A tyrosine, set on a loop beside a phenylalanine, is the most distinctive residue of this site on an exosome protein from unclassified Theionarchaea. The neighboring strands offer a mix of hydrophobic, polar and charged side chains, and the binder is a nanobody (VHH).

Target sequence: MIEIGHITIQTLCHATEKEESVLKALKKLYPTFEKRTVTGYFGNPISIFEATITRTKEIASVVNMMKEHFAAQLKDDLKRRIDKKGNLYIRVDKQELYHGNFVAKDSGEVKITIHIQSYPFRVEDAIRYAEELFGH

Starting nanobody: DVQLVESGGGLVQAGGSLRLSCAASGFTVSESIMYWGRQAPGKGREWVSFIIGDLDLEAYASSVKGRFTISRDNAKNTLYLQMNNLKPEDTALYYCAKGPASRGGGVDSWGQGTQVTVSS

Here is the predicted structure of the unmutated complex.
């Protein structure tokens, strides 16, 4: 059985950004995010917004949103985005997202991770699953 | 002992590329916040990029975003900075640095640096 175990959506909030603006952009992808803080190189606080999505109905909702907005951009490009553990990585442009545009971009600051799992696990099966998910 | 050894610097023409390496020992790169910083002649130190160990989540200074890429090789316990489309303004001594594991503030270790010089 091949399935999505969880999805994470993460971004940093830079000191020059308003947290409410970053959250407004993120909420176009998923409604709720948790915040945590780490310490930067110069002792400055850095905020991280993160959602971990484990419930089947919510996973399906995020996948449908991603199919609607990103499938064409990801066509024939999924194999390189999947690691040996079945994690599919998609980066989204944060500034475009704030403006309501859904742009996948390798330099994107919003990181979406889709964890594909199966028993037994084979990366080739995860690649095929992702291609079926986003290719049609 | 914690050690950080930078390499890969050199002289390059504007528009060129360099890949910096930071070989780490005495700790595990994937369990730490790792940083690249730089100091240009006549300027203070500035941060360039960092990566948050177990999250694989990175950030870049606005002056380098889109041109520089931080990465790591956990098997080699090594941090990298791929620098593309280099500009004379990127000329600096580049340092890697390690943040605290779980307690303490700020950077707790950093290397000697590797010189990058970009000619116009």
């Amino acid at each position: 059985m091949i399935e999505i175990g969880h999805i994470t959506i993460q971004t940093l909030c830079h000191a020059t950004e308003k947290e409410e603006s970053v959250l407004k952009a993120l909420k176009k992808l998923y409604p709720t995010f948790e915040k945590r803080t780490v310490t930067g190189y110069f002792g400055n606080p850095i905020s991280i917004f993160e959602a971990t999505i484990t419930r089947t109905k919510e996973i399906a909702s995020v996948v449908n949103m991603m199919k609607e907005h990103f499938a064409a951009q990801l066509k024939d490009d999924l194999k390189r985005r999947i690691d040996k553990k079945g994690n599919l990585y998609i980066r989204v442009d944060k500034q475009e997202l704030y403006h309501g545009n859904f742009v996948a971009k390798d330099s994107g600051e919003v990181k979406i991770t889709i964890h594909i799992q199966s028993y037994p696990f084979r990366v080739e099966d995860a690649i095929r699953y992702a291609e079926e998910l986003f290719g049609h | 002992d914690v050690q950080l050894v930078e390499s890969g610097g050199g002289l390059v023409q504007a528009g060129g590329s360099l890949r910096l390496s930071c070989a780490a020992s005495g700790f595990t790169v994937s369990e730490s916040i790792m940083y690249w910083g730089r100091q240009a002649p006549g300027k203070g130190r500035e941060w360039v990029s960092f990566i948050i160990g177990d999250l694989d989540l990175e950030a870049y200074a606005s002056s380098v975003k889109g041109r520089f890429t931080i990465s790591r090789d956990n098997a080699k316990n090594t941090l990298y900075l791929q620098m593309n489309n280099l500009k004379p303004e990127d000329t600096a001594l580049y340092y890697c640095a390690k943040g605290p594991a779980s307690r303490g503030g700020g950077v707790d270790s950093w290397g000697q640096g590797t010189q990058v010089t970009v000619s116009s």

Numbering is sequential along each chain and follows no antibody scheme. All structures and binding effects here are computed, not measured, and may be mistaken.

At the start, binder Y35, W47, A97 and V107 surround that tyrosine, target Y41. Binder F50, I52, L55 and L57 in CDR2 cover target L12, I46 and I48, while binder E58 and K65 form salt bridges with target R91 and E109. Each trial makes replacements in the parent, the best nanobody so far, and is judged against it.

Trial 1 makes L55->V in CDR2, where the leucine rests on target I48. Predicted affinity increases, and V55 is carried forward. The valine lies against target Q10 and makes a backbone hydrogen bond to target K111, while binder L57 gains contact with target T11. A shorter side chain may let the loop settle closer to these strands.

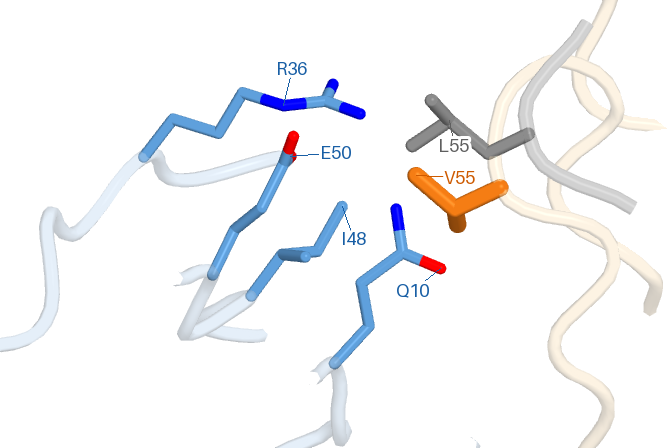
L55->V near target Q10, R36, I48 and E50, with the old side chain in gray, the new one in orange and target residues in blue. Throughout, dashed lines are the polar contacts of just the one model drawn; the text counts only contacts that most of the models share.

Trial 2 combines F50->W, E58->M and G106->S. In the parent, F50 covers target L12 and I46, E58 pairs with target R91, and G106 grazes target T39. The set is computed to be strongly unfavorable and is dropped. No reliable pose emerges, so crowding by tryptophan and loss of the charge pair are only possible explanations.

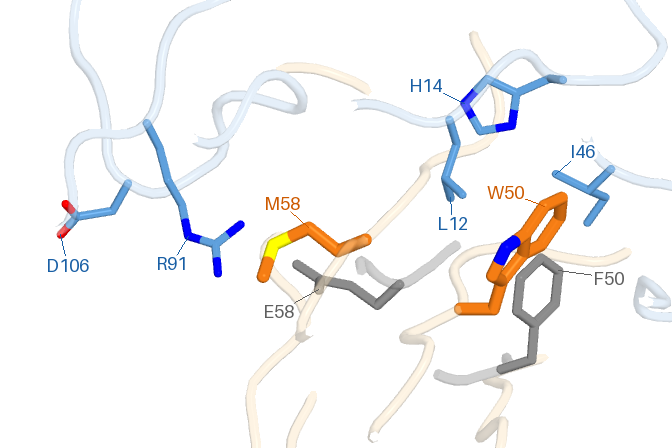
F50->W and E58->M, with target L12, H14, I46, R91 and D106.

Trial 3 makes V55->D, replacing the valine that meets target Q10 and K111. The variant underperforms in silico, so valine stays. It cannot be placed on the target with confidence, but a carboxylate may be costly to shield from water in a spot that suits a small nonpolar group.

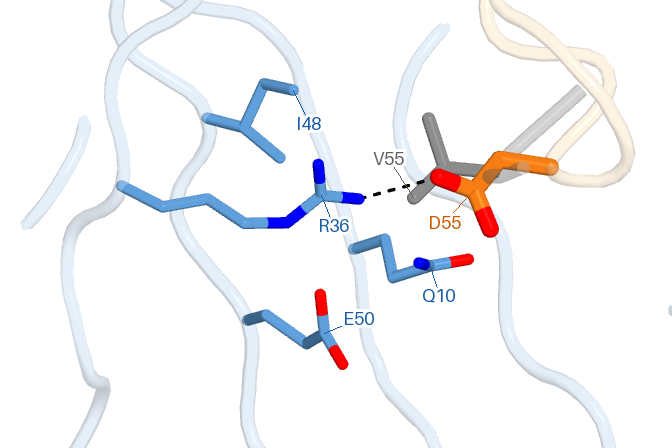
V55->D, with target Q10, R36, I48 and E50.

Trial 4 makes A101->L in CDR3, where the alanine has no consistent contact with the target. The replacement is computed to be favorable and joins the parent. The leucine only brushes target V38, and binder D56 loses a salt bridge to target K111, so the contacts do not explain the gain.

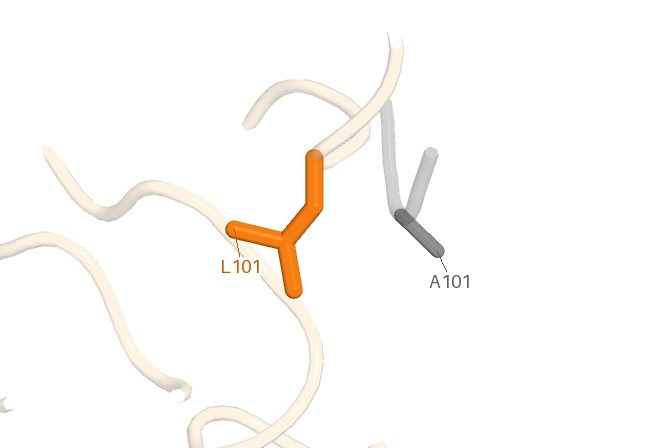
A101->L, with the old binder laid onto the new pose and no target residue near enough to draw.

Trial 5 makes V107->P at a CDR3 position that leans on target Y41. Predicted affinity is essentially unchanged, and the parent keeps valine. Proline meets the same ring, with added contacts from binder Y95 to target Y41 and binder I52 to target V38. Either compact nonpolar residue seems to fit here.

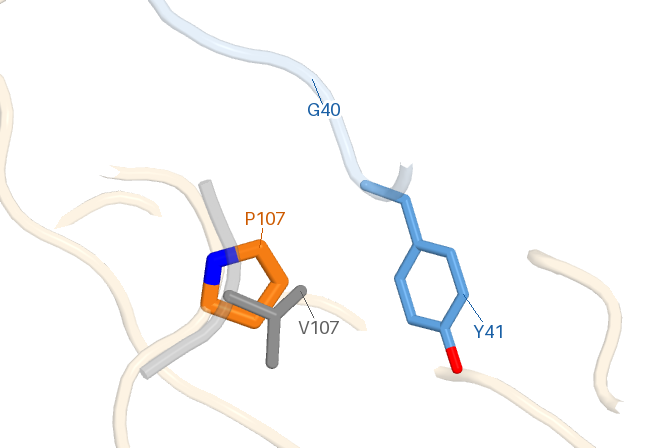
V107->P beside target G40 and Y41.

Trial 6, E58->D, shortens the acid that pairs with target R91. Predicted affinity decreases, and E58 is retained. Aspartate still forms the salt bridge, which suggests that reach matters as well as charge: with one methylene fewer, the pairing may be more strained.

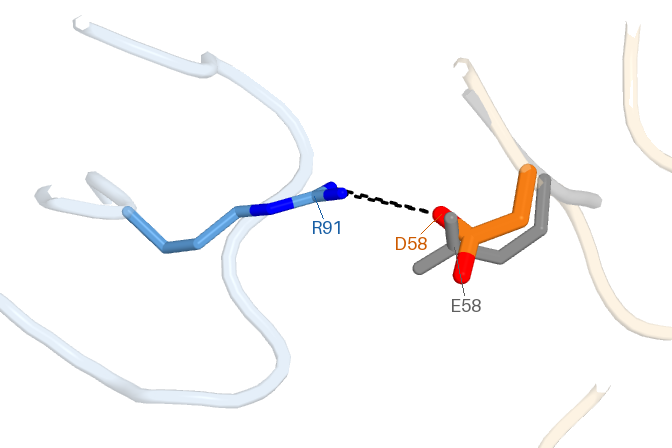
E58->D beside target R91.

Trial 7, D54->E, lengthens a CDR2 acid that forms a salt bridge with target R36 in the parent. This is computed to be unfavorable and is not kept. The bridge survives, and binder Y95 gains contact with target Y41, so the contacts show no clear cause. The more flexible glutamate may cost more to hold in place.

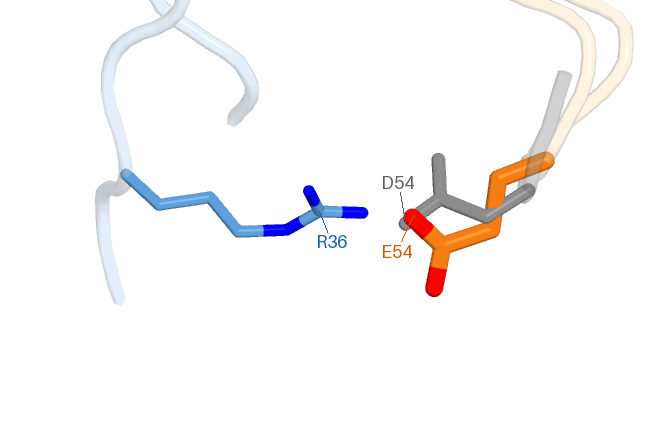
D54->E beside target R36.

Trial 8 brings together D56->W, G99->Q and R103->S. Beforehand, D56 has a backbone hydrogen bond to target R91, G99 has no lasting contact, and R103 skims target T37 and T39. The design underperforms by a wide margin in silico and is discarded. W56 keeps the backbone bond, and S103 sits clear of the target. Q99 bonds to the backbone of target T39, while binder Y35 switches from there to the backbone of target Y41, and binder L57 leaves target K111. These shifts may account for the loss, but no single replacement can be blamed.

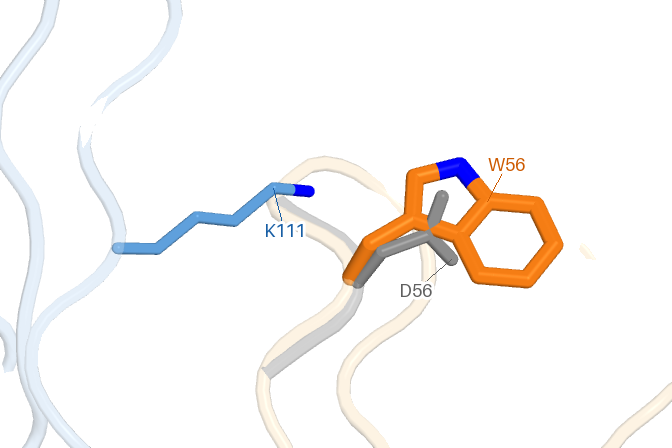
D56->W beside target K111.

Trial 9 combines L57->V, G104->S and G106->L. L57 spans target Q10, T11, L12 and K111, G104 has a backbone hydrogen bond to target T39, and G106 lightly touches target T39 and G40. Predicted affinity decreases sharply, leaving the parent as it was. There is no trustworthy pose to inspect. Valine may be too short for the leucine's patch, or CDR3 may lack room for the added side chains.

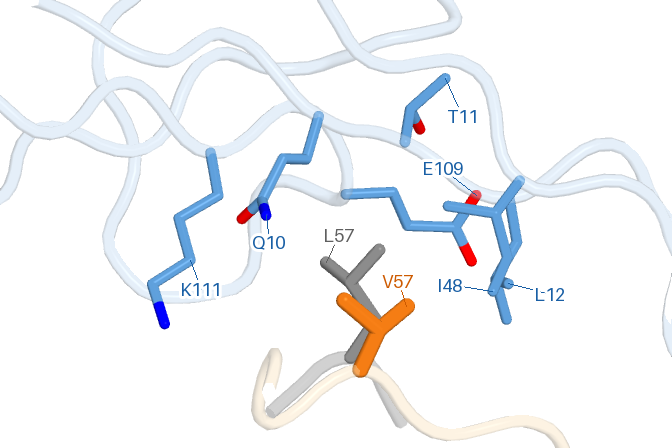
L57->V, with target Q10, T11, L12, I48, E109 and K111.

Trial 10 makes Y35->L in CDR1. The tyrosine lies over target G40 and Y41 and hydrogen-bonds to the backbone of target T39. The change is computed to be unfavorable, so Y35 remains. Leucine keeps only the contact with target Y41, probably because it has neither a flat ring to cover the glycine nor a hydroxyl to offer the backbone.

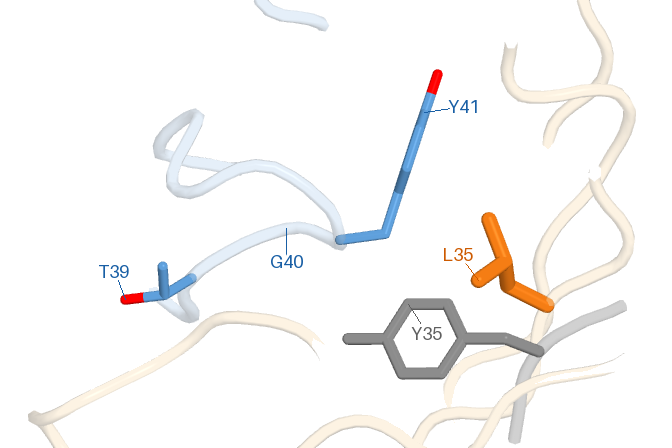
Y35->L, with target T39, G40 and Y41.

Trial 11 makes R103->S, G104->K and V107->P in CDR3. In the parent, R103 grazes target T37 and T39, G104 has its backbone bond to target T39, and V107 rests on target Y41. The variant outperforms in silico, and all three replacements are carried forward. S103 now lies against target T37, pairs with it backbone to backbone, and has a backbone bond to target T39. Binder S102 pairs with the main chain of target T39, and binder G105 adds a backbone bond to that residue. K104 only brushes target T39, and P107 stays on target Y41.

The likely gain is that CDR3 now runs along the target strand, satisfying its exposed backbone groups. Credit belongs to the set, since V107->P alone is neutral and R103->S also appears in the unfavorable trial 8.

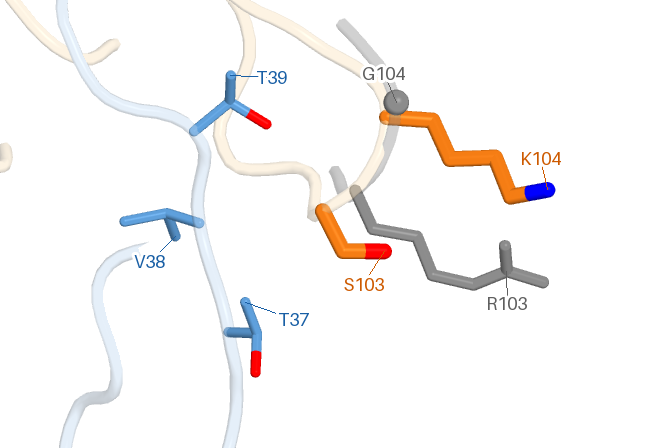
R103->S and G104->K, with target T37, V38 and T39.

Trial 12 makes L57->Y, where the leucine sits among target Q10, T11, L12 and K111. A large decrease in predicted affinity follows, and leucine stays. Tyrosine keeps those partners and adds a hydrogen bond to the backbone of target E109, and new backbone bonds appear nearby. However, binder I52 loses target L12, and binder V55 loses its packing against target Q10 and its bond to target K111. The larger ring seems to displace its neighbors at a cost that extra hydrogen bonds do not repay.

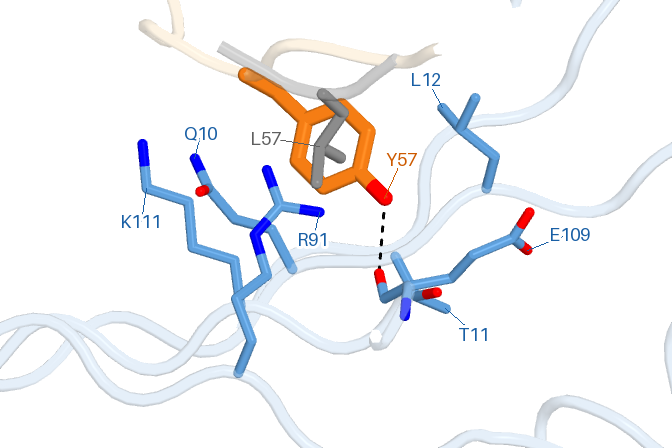
L57->Y, with target Q10, T11, L12, R91, E109 and K111.

Trial 13 makes P107->Y, replacing the proline that lies against target Y41. It is computed to be highly unfavorable and is set aside. The new ring still meets target Y41, but binder S102 and S103 lose their main-chain pairing with target T39 and T37, and binder I52 loses target L12. Bulk at this position probably pushes CDR3 out of line with the strand.

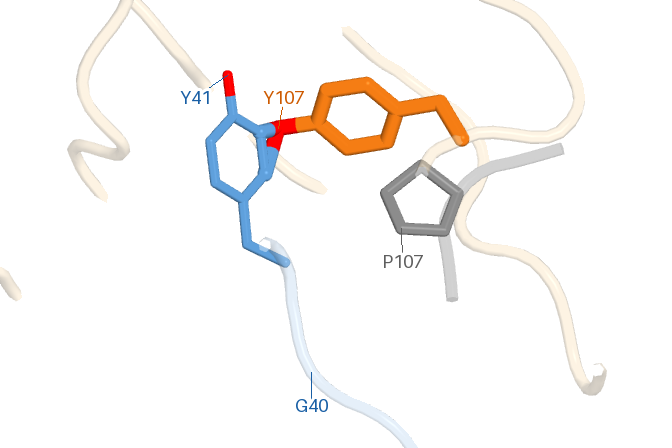
P107->Y beside target G40 and Y41.

Trial 14 combines S103->V, K104->N and G105->N. S103 pairs with target T37, both S103 and G105 have backbone bonds to target T39, and K104 just reaches that residue. The design underperforms in silico and is not adopted. All three new residues merely skim target T39, and binder S102 loses its bonds there too. The loop may need small residues at 103 and 105 to hold its shape, though the effects are not separated.

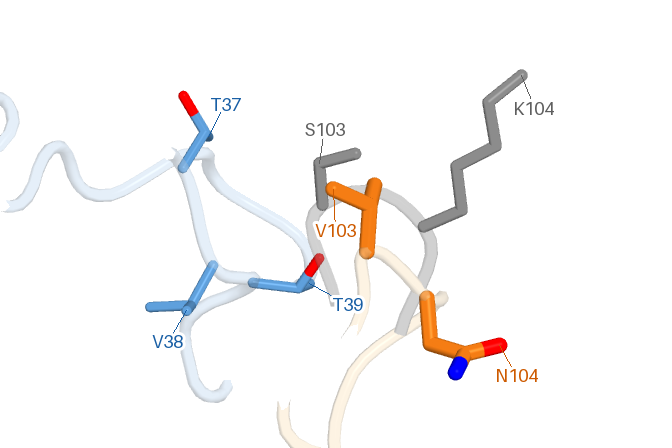
S103->V and K104->N, with target T37, V38 and T39.

Trial 15 makes D54->A at the aspartate paired with target R36. Predicted affinity decreases, so the parent keeps D54. Alanine has no consistent target contact. Together with the glutamate result, this suggests that the position needs both a negative charge and a short side chain.

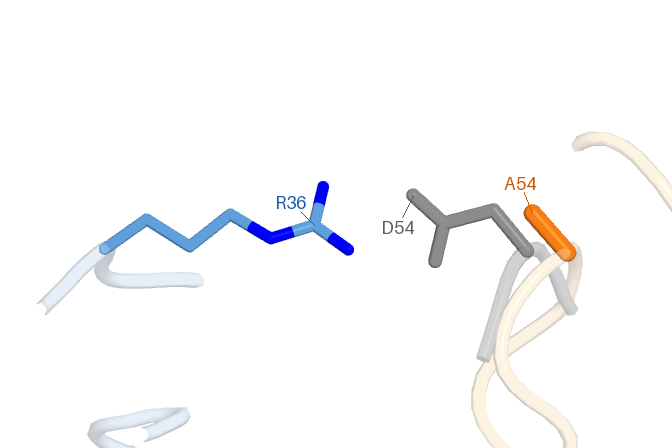
D54->A beside target R36.

Trial 16, V55->L, returns the starting residue to a position where valine meets target Q10 and K111. The replacement is computed to be unfavorable, and V55 remains. Leucine keeps both contacts and also reaches target R36 and I48, but binder I52 loses target L12. As in trial 1, the smaller residue appears to let CDR2 seat better, even though leucine touches more of the target here.

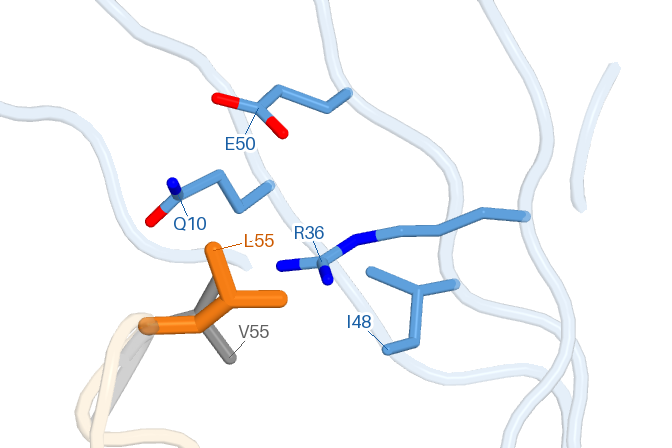
V55->L, with target Q10, R36, I48 and E50.

Trial 17 makes Y35->E, L101->G and G105->P. Y35 covers target G40 and Y41 and bonds to the backbone of target T39, L101 brushes target V38, and G105 has a backbone bond to target T39. The variant underperforms heavily in silico and is dropped. E35 contacts target G40, Y41 and F42 and bonds to the backbone of target Y41, while G101 and P105 have no steady partners. Binder W47 loses its packing and binder Y95 its hydrogen bond with target Y41, and binder S102 unpairs from target T39. New contacts from binder I52 to target I46 and binder A97 to target Y41 apparently do not compensate. A charge beside the aromatic loop and proline's lack of a backbone NH are both plausible causes.

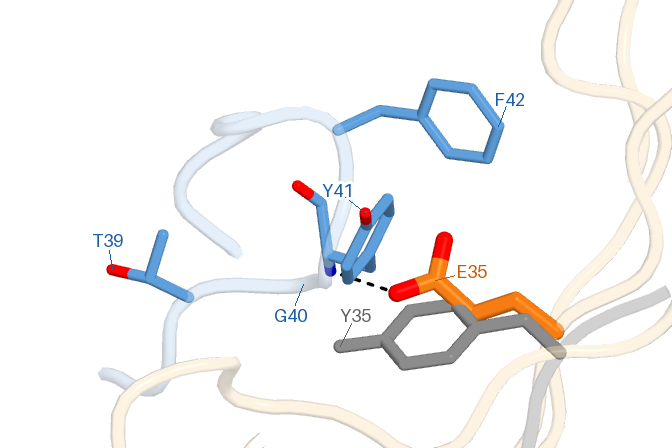
Y35->E, with target T39, G40, Y41 and F42.

Trial 18 combines S30->E, S102->Y and G105->K. S30 in CDR1 has no stable target contact, whereas S102 and G105 both make backbone bonds to target T39. Predicted affinity decreases, and the parent stands. E30 and Y102 find no steady partner, K105 grazes target T39 and G43, and binder S103 comes away from target T37. Larger residues in this stretch again seem to disturb the strand pairing, though none is tested alone.

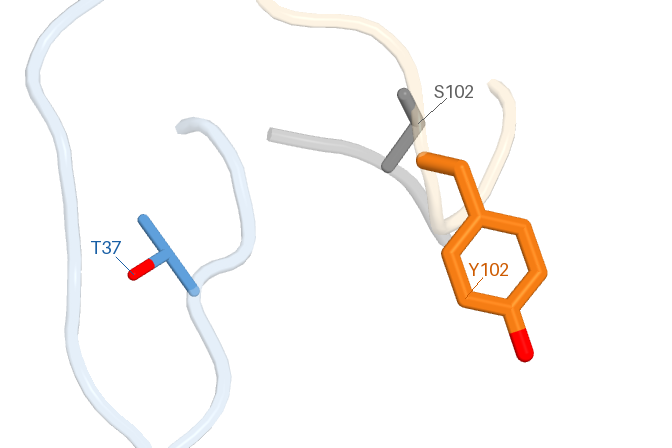
S102->Y near target T37.

The best design overall comes from trial 11 and carries L55->V, A101->L, R103->S, G104->K and V107->P. It far outperforms the starting nanobody in silico, and its interface is predicted with moderate confidence.

Final nanobody: DVQLVESGGGLVQAGGSLRLSCAASGFTVSESIMYWGRQAPGKGREWVSFIIGDVDLEAYASSVKGRFTISRDNAKNTLYLQMNNLKPEDTALYYCAKGPLSSKGGPDSWGQGTQVTVSS

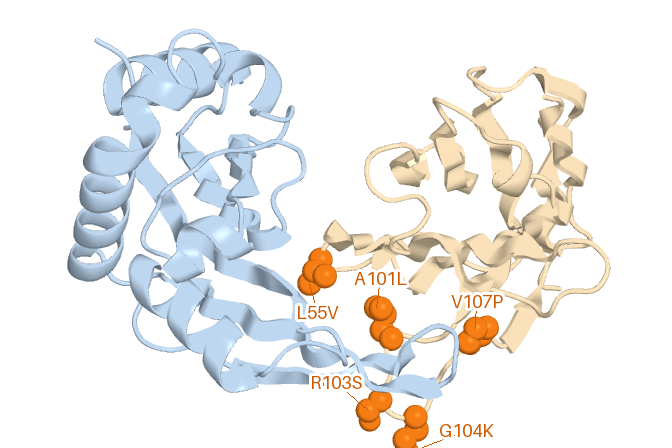
The whole final complex, with the target in pale blue, the binder in pale orange and the side chains that differ from the start as orange spheres.

The predictions favor a binder that engages three parts of this target. Around target Y41 and F42, they favor tyrosine at binder position 35, supported by W47 and Y95, with a compact proline or valine at 107. Along target T37 to T39, they favor a CDR3 that pairs through its backbone, here with serines at 102 and 103 and glycine at 105, although that evidence comes from combined replacements. Leucine at 101 is also preferred, for unclear reasons.

Over target Q10, L12, I46 and I48, the predictions favor closely fitted nonpolar residues: valine at binder position 55 and leucine at 57, alongside F50 and I52. The flanking acids need the matching length, aspartate at 54 for target R36 and glutamate at 58 for target R91. The choices to avoid are large rings at 57 or 107, an acid or extra length at 55, loss of the tyrosine at 35, and added bulk where CDR3 pairs with the strand. In these models, a new contact seldom pays if it dislodges the ones around it.